User: Which surface does this nanobody cover on its target, a DnaJ domain-containing protein from Clostridium?
Target sequence: MDNLYDILQIDDKTRDIEIKKAYIKMLRKYPPEKCSEEFKKIREAYEILIDPVLKAEYNAFINHKDNINEYRKKVTMH
Starting nanobody: DVQLVESGGGLVQPGGSLRLSCAASESLPDYYYLAWYRQGPGEQRELVAVINSGGGAEYADSVKGRFTISRDNAKNMVYLLMSNLRPEDTAVYYCNRLGRKPWGQGTQVTVSS

Here is the predicted structure of the unmutated complex.
Amino acid sequence: MDNLYDILQIDDKTRDIEIKKAYIKMLRKYPPEKCSEEFKKIREAYEILIDPVLKAEYNAFINHKDNINEYRKKVTMH
Amino acid sequence: DVQLVESGGGLVQPGGSLRLSCAASESLPDYYYLAWYRQGPGEQRELVAVINSGGGAEYADSVKGRFTISRDNAKNMVYLLMSNLRPEDTAVYYCNRLGRKPWGQGTQVTVSS
């Protein structure tokens, strides 16, 4: 399952204003009227990551695995 | 807005099993992710299981191997099968779509001898 940061093409250090920009960019790539399934994923990822409480709960959920190493590797790739 | 109503909680001994149900008032297929959260006494709310529209599931490490999330889009139902329950699983369990308010009332699970 793709994590929510990957769906928005951002990382866990991305600030809220940049999360909004990433969301808008993804909506242009996957317009709701033509890409309903992708739109649902993008919207739901955004709703979690923009809410500080929901985001913290999600971060706790994902931070227990080797996925942290893979995530850090993605972020540091040039 | 879809209302999600949790049920199936109860008092169970350690090592026991329960199946929680979550009934959606309207079309569940409109949501890509569905989830179970829980909140124990004096604890912060915790995301414990997520299922996507294709049936792929992820679990918190604290429940992996013991809990199974499933969804039945035709019946507008989400389930959480809990086995080998421990006292630390004691909590109010909430079904929700990822990223949406309001929360339902939840269903109480109490694991005690």

Reply: It covers a mostly helical face, with a hydrophobic patch (M1, L4, I7, I48, Y58, F61) beside a charged stretch (E37, K40, K41, R43, E44, E47). All structures and binding effects here are computed, not measured. Numbering is sequential along each chain, rather than by an antibody scheme.

User: What do the binder changes Y31W, G56S and K101D do?

Reply: Predicted affinity is about the same, so the starting design remains the current lead. Position 31 only grazes target E44, 56 grazes M1, and 101 has no lasting contact.

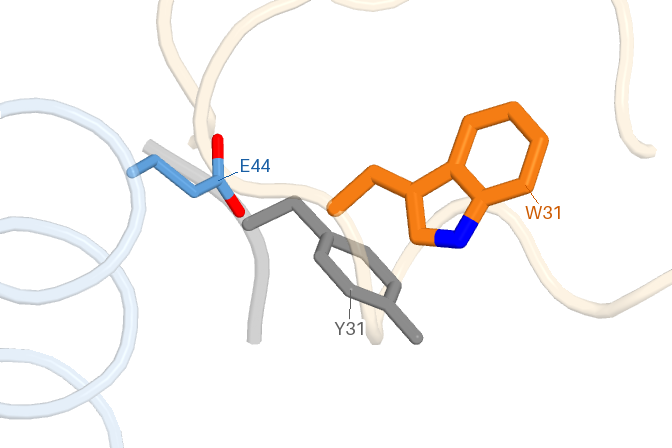
Y31W near target E44, with the old side chain gray, the new one orange and target residues blue. Each close-up shows one of several predicted models, with close polar atoms joined by dashes; only those that persist from model to model count as bonds in the text.

User: And G56S with R97P?

Reply: This mutant ranks higher and becomes the current lead. In CDR3, R97 forms a salt bridge with target E47 but sits near the like-charged R43. Proline gives up both, perhaps relieving repulsion or stiffening the loop. S56 still only brushes M1, and neither change is tested alone.

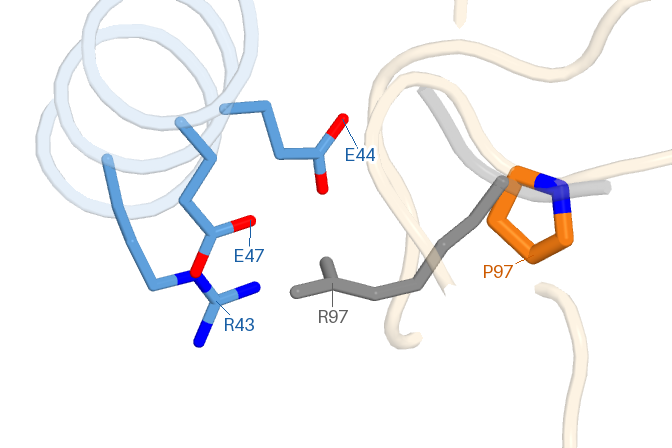
R97P with target R43, E44 and E47.

User: What about Y33R and L98N?

Reply: The predicted effect is strongly negative, with no reliable binding pose. Y33 in CDR1 normally rests against target M1, L4 and I7, and L98 against I48. Charged or polar replacements probably suit these greasy surfaces poorly.

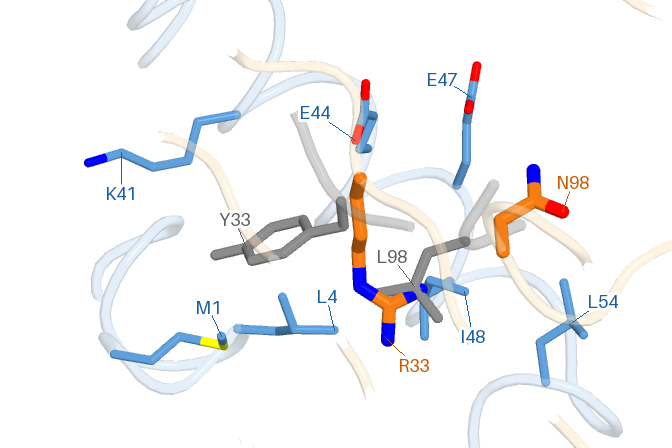
Y33R and L98N laid onto the current lead's pose, with target M1, L4, E44 and I48 among the residues drawn.

User: How do P29S and Y31F fare?

Reply: They are computed to be favorable, and both are carried forward. Position 29 keeps its backbone hydrogen bond to target K40, and 31 still skims E44. The benefit may be indirect, since binder R100 now packs against E44 and E47 and forms a salt bridge with E44.

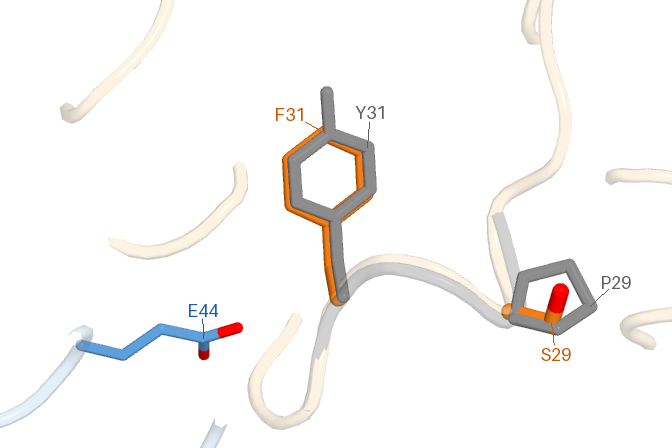
P29S and Y31F near target E44.

User: D30S with F31I?

Reply: The mutant is inferior by the score. Both CDR1 positions remain marginal contacts, but binder R100 loses its hold on target E44 and I48, possibly because the loops settle differently.

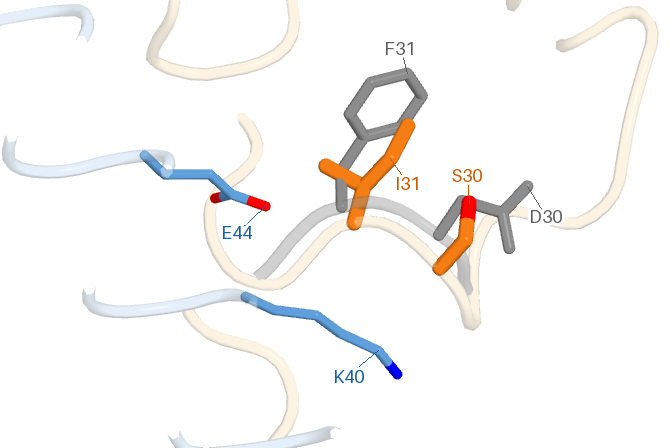
D30S and F31I with target K40 and E44.

User: What happens with Y32N and S53Y?

Reply: Predicted affinity is lower. The Y32 ring lies against target K40 and K41, whereas the smaller asparagine keeps K41 and the backbone bond to E44 but loses K40. In CDR2, tyrosine forfeits the hydrogen bond from S53 to E37. Either loss could matter.

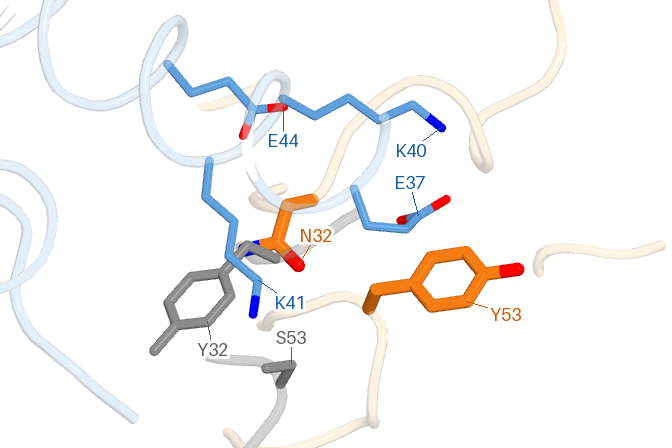
Y32N and S53Y with target E37, K40, K41 and E44.

User: And Y33D with R100V?

Reply: This ranks far lower, and the pose shifts. Aspartate abandons target M1, L4 and I7 and puts a negative charge beside E44. Valine loses the salt bridges R100 makes with E44 and E47. Lost packing and repulsion are both plausible causes.

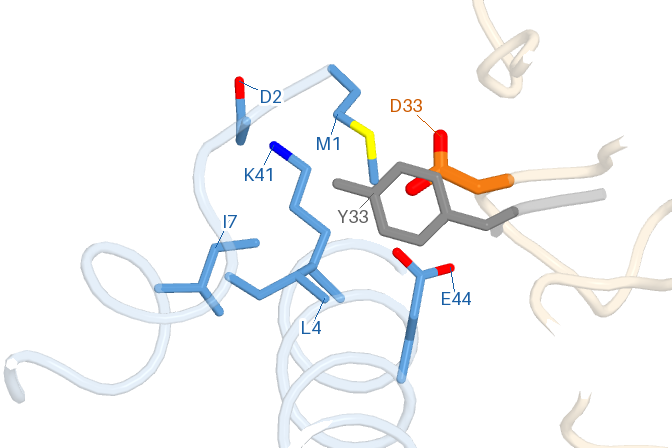
Y33D with target residues including M1, L4, I7 and E44.

User: What of F31Y, Y32L and R100D?

Reply: They are computed to be highly unfavorable, leaving no dependable pose. F31Y merely restores the starting residue. Leucine removes the ring lying on target K40 and K41, and aspartate would face the acidic E44 and E47, so those changes are the likelier causes.

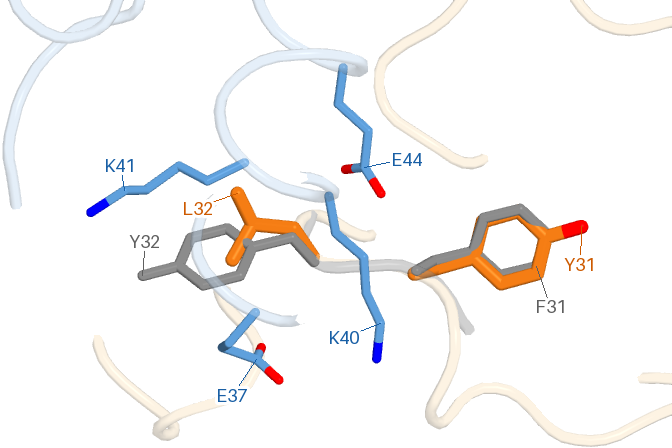
Y32L and F31Y laid onto the current lead's pose, with target E37, K40, K41 and E44.

User: S56M and R100K?

Reply: The predicted effect is neutral, and neither is kept. Methionine packs against target M1, and binder D30 gains a backbone hydrogen bond to R43, while lysine holds none of arginine's contacts. Either the gains offset the losses or R100's salt bridges are worth little.

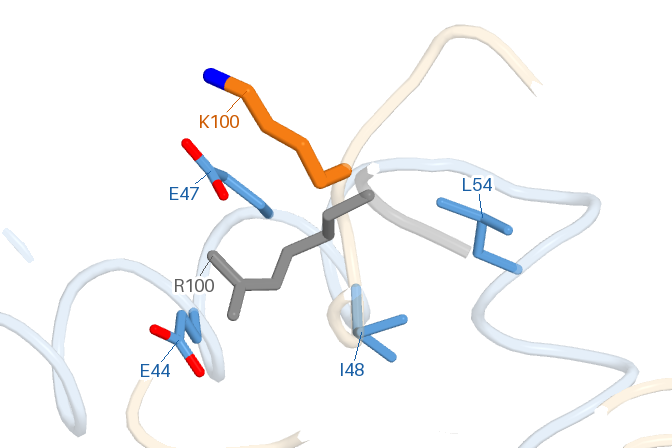
R100K with target E44, E47, I48 and L54.

User: How about G99N, R100Q and K101G in CDR3?

Reply: This mutant is superior by the score and becomes the current lead. Where glycine only brushed target L54, N99 hydrogen-bonds to E47 and packs against I48. Q100 trades arginine's contacts for packing on L54 and a hydrogen bond to E57, while 101 stays uninvolved. Neutral amides may suit this mixed surface because they bond to glutamates without repelling R43.

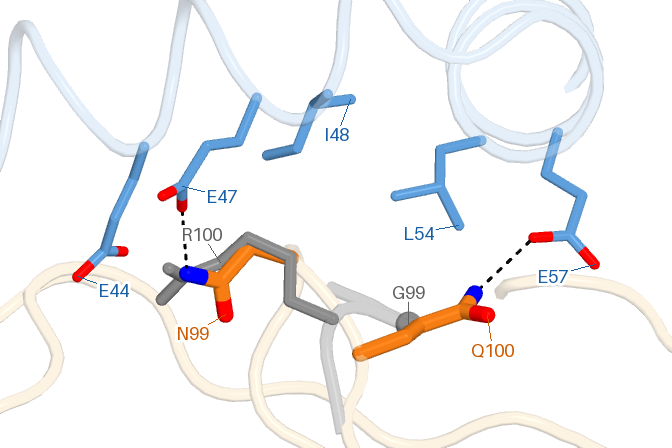
R100Q and G99N with target E44, E47, I48, L54 and E57.

User: What do Y33S and V50A do?

Reply: Predicted affinity is much lower, and no convincing pose emerges. Y33 covers target M1, L4 and I7, while V50 in CDR2 touches M1 and F61. Shrinking both probably leaves the hydrophobic patch poorly filled.

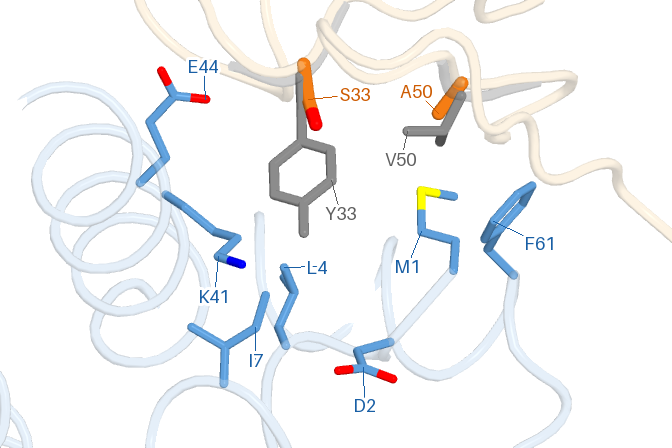
Y33S and V50A laid onto the current lead's pose, with target residues including M1, L4, I7 and F61.

User: D30S with L34M?

Reply: The predicted effect is sharply negative. Position 30 only skims the target around K40, and 34 has no stable contact. Binder Q100 loses its hydrogen bond to E57, but the contacts hardly explain so large a drop.

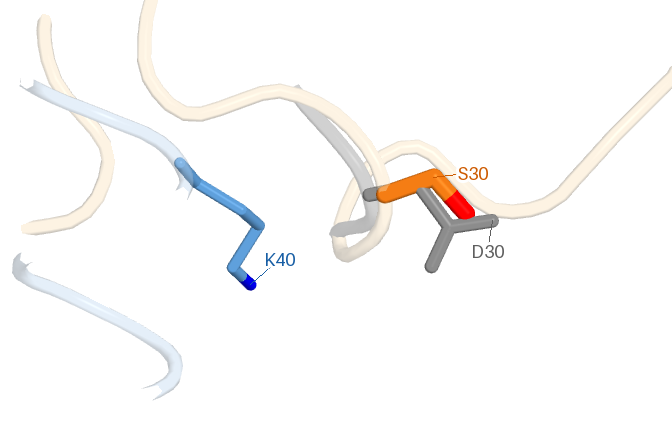
D30S near target K40.

User: And D30S with N52H and N99Y?

Reply: That mutant is far inferior by the score. Tyrosine packs against target E47 and I48 but lacks asparagine's hydrogen bond. H52 still touches M1, yet binder Y33 and V50 lose it, perhaps crowded out by the larger side chain.

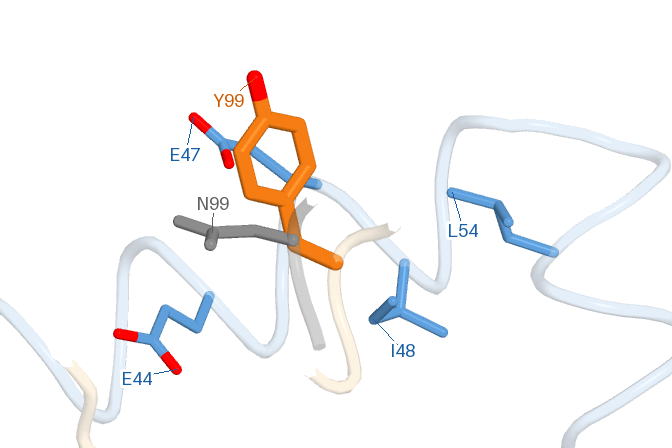
N99Y with target E44, E47, I48 and L54.

User: What about D30S, L34M and G54D?

Reply: It ranks lower. None of these positions grips the target, though binder Y33 loses I7. Every mutant carrying D30S falls behind, so aspartate may shape CDR1 or complement target K40 and R43, but that change is never tested alone.

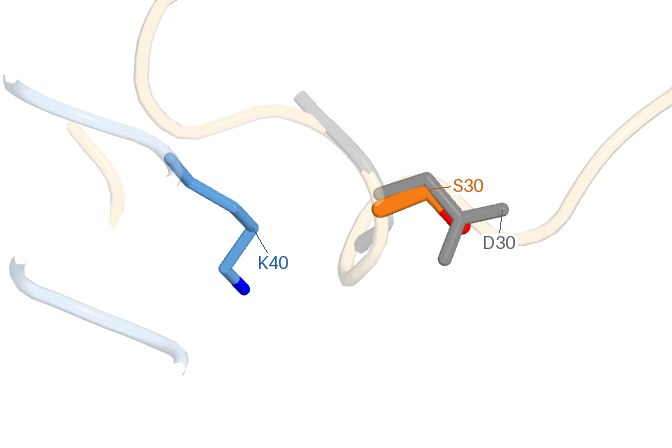
D30S beside target K40.

User: S29E and Y59F?

Reply: Predicted affinity is essentially unchanged, so the current lead stays. Position 29 bonds to target K40 through its backbone, which glutamate can also do, and either ring at 59 only grazes F61.

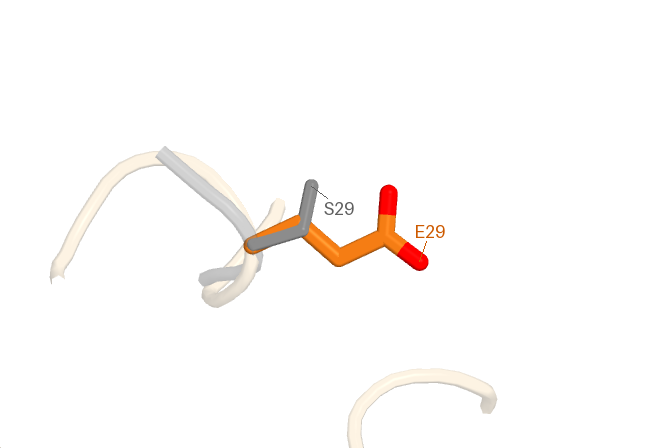
S29E, with no target residue close enough to be drawn.

User: How does E58N with N99G do?

Reply: The pair is computed to be unfavorable. N58 preserves the packing on target M1 and F61. Glycine gives up the hydrogen bond to E47 and the packing on I48, and binder Q100 loses L54 and E57, suggesting that N99 helps position its neighbor.

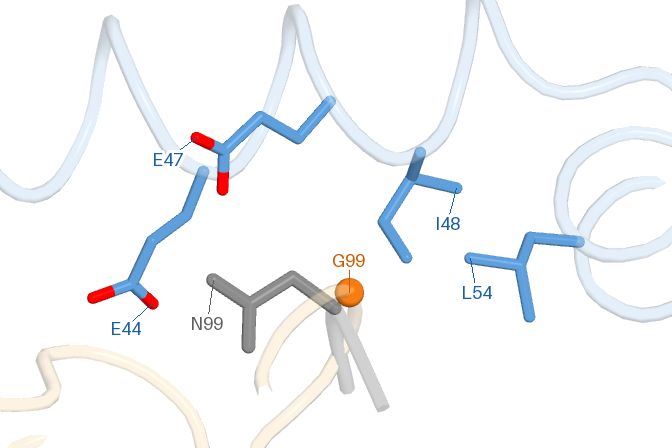
N99G with target E44, E47, I48 and L54.

User: And F31R with S56F?

Reply: It ranks about level and is not adopted. Arginine only skims target E44, and phenylalanine M1, like the residues they replace. Binder S29 loses its backbone bond to K40 at no evident net cost.

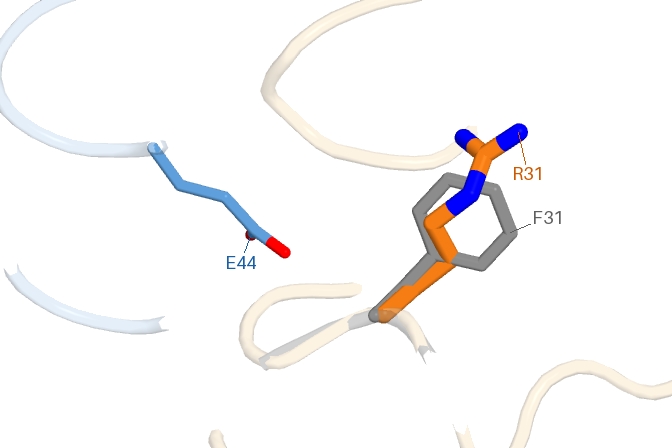
F31R near target E44.

User: Which design is best overall?

Reply: The current lead, carrying P29S, Y31F, G56S, R97P, G99N, R100Q and K101G. It ranks far higher than the start, and its interface is predicted with confidence.
Final sequence: DVQLVESGGGLVQPGGSLRLSCAASESLSDFYYLAWYRQGPGEQRELVAVINSGGSAEYADSVKGRFTISRDNAKNMVYLLMSNLRPEDTAVYYCNPLNQGPWGQGTQVTVSS

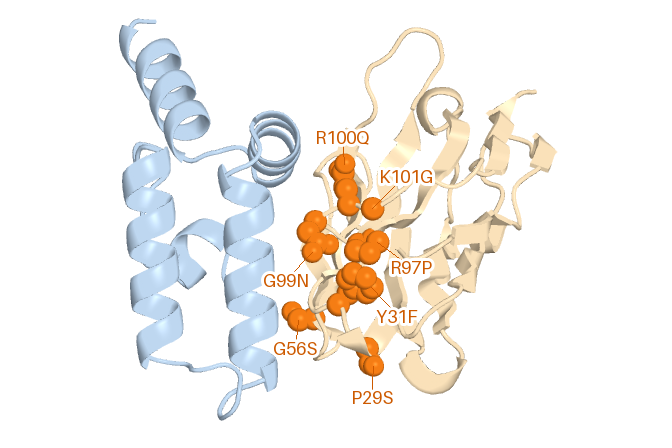
The final complex, with the target pale blue, the binder pale orange and side chains that differ from the start as orange spheres.

User: What does this target want from a binder?

Reply: The predictions favor a well-filled hydrophobic patch, with binder Y33 on target M1, L4 and I7, V50 on M1 and F61, L47 on F61, and L98 on I48. Along the charged stretch, they favor an aromatic ring at 32 against K40 and K41, and a small hydrogen-bonding residue at 53 for E37. In CDR3 they favor proline at 97 and neutral amides at 99 and 100, reaching E47 and E57.

Binder positions 29, 31, 56 and 101 appear tolerant. The predictions argue against small or charged residues at 33, acidic side chains facing target E44 and E47, and replacing D30 or N99, although all of these lessons come from changes made in combination.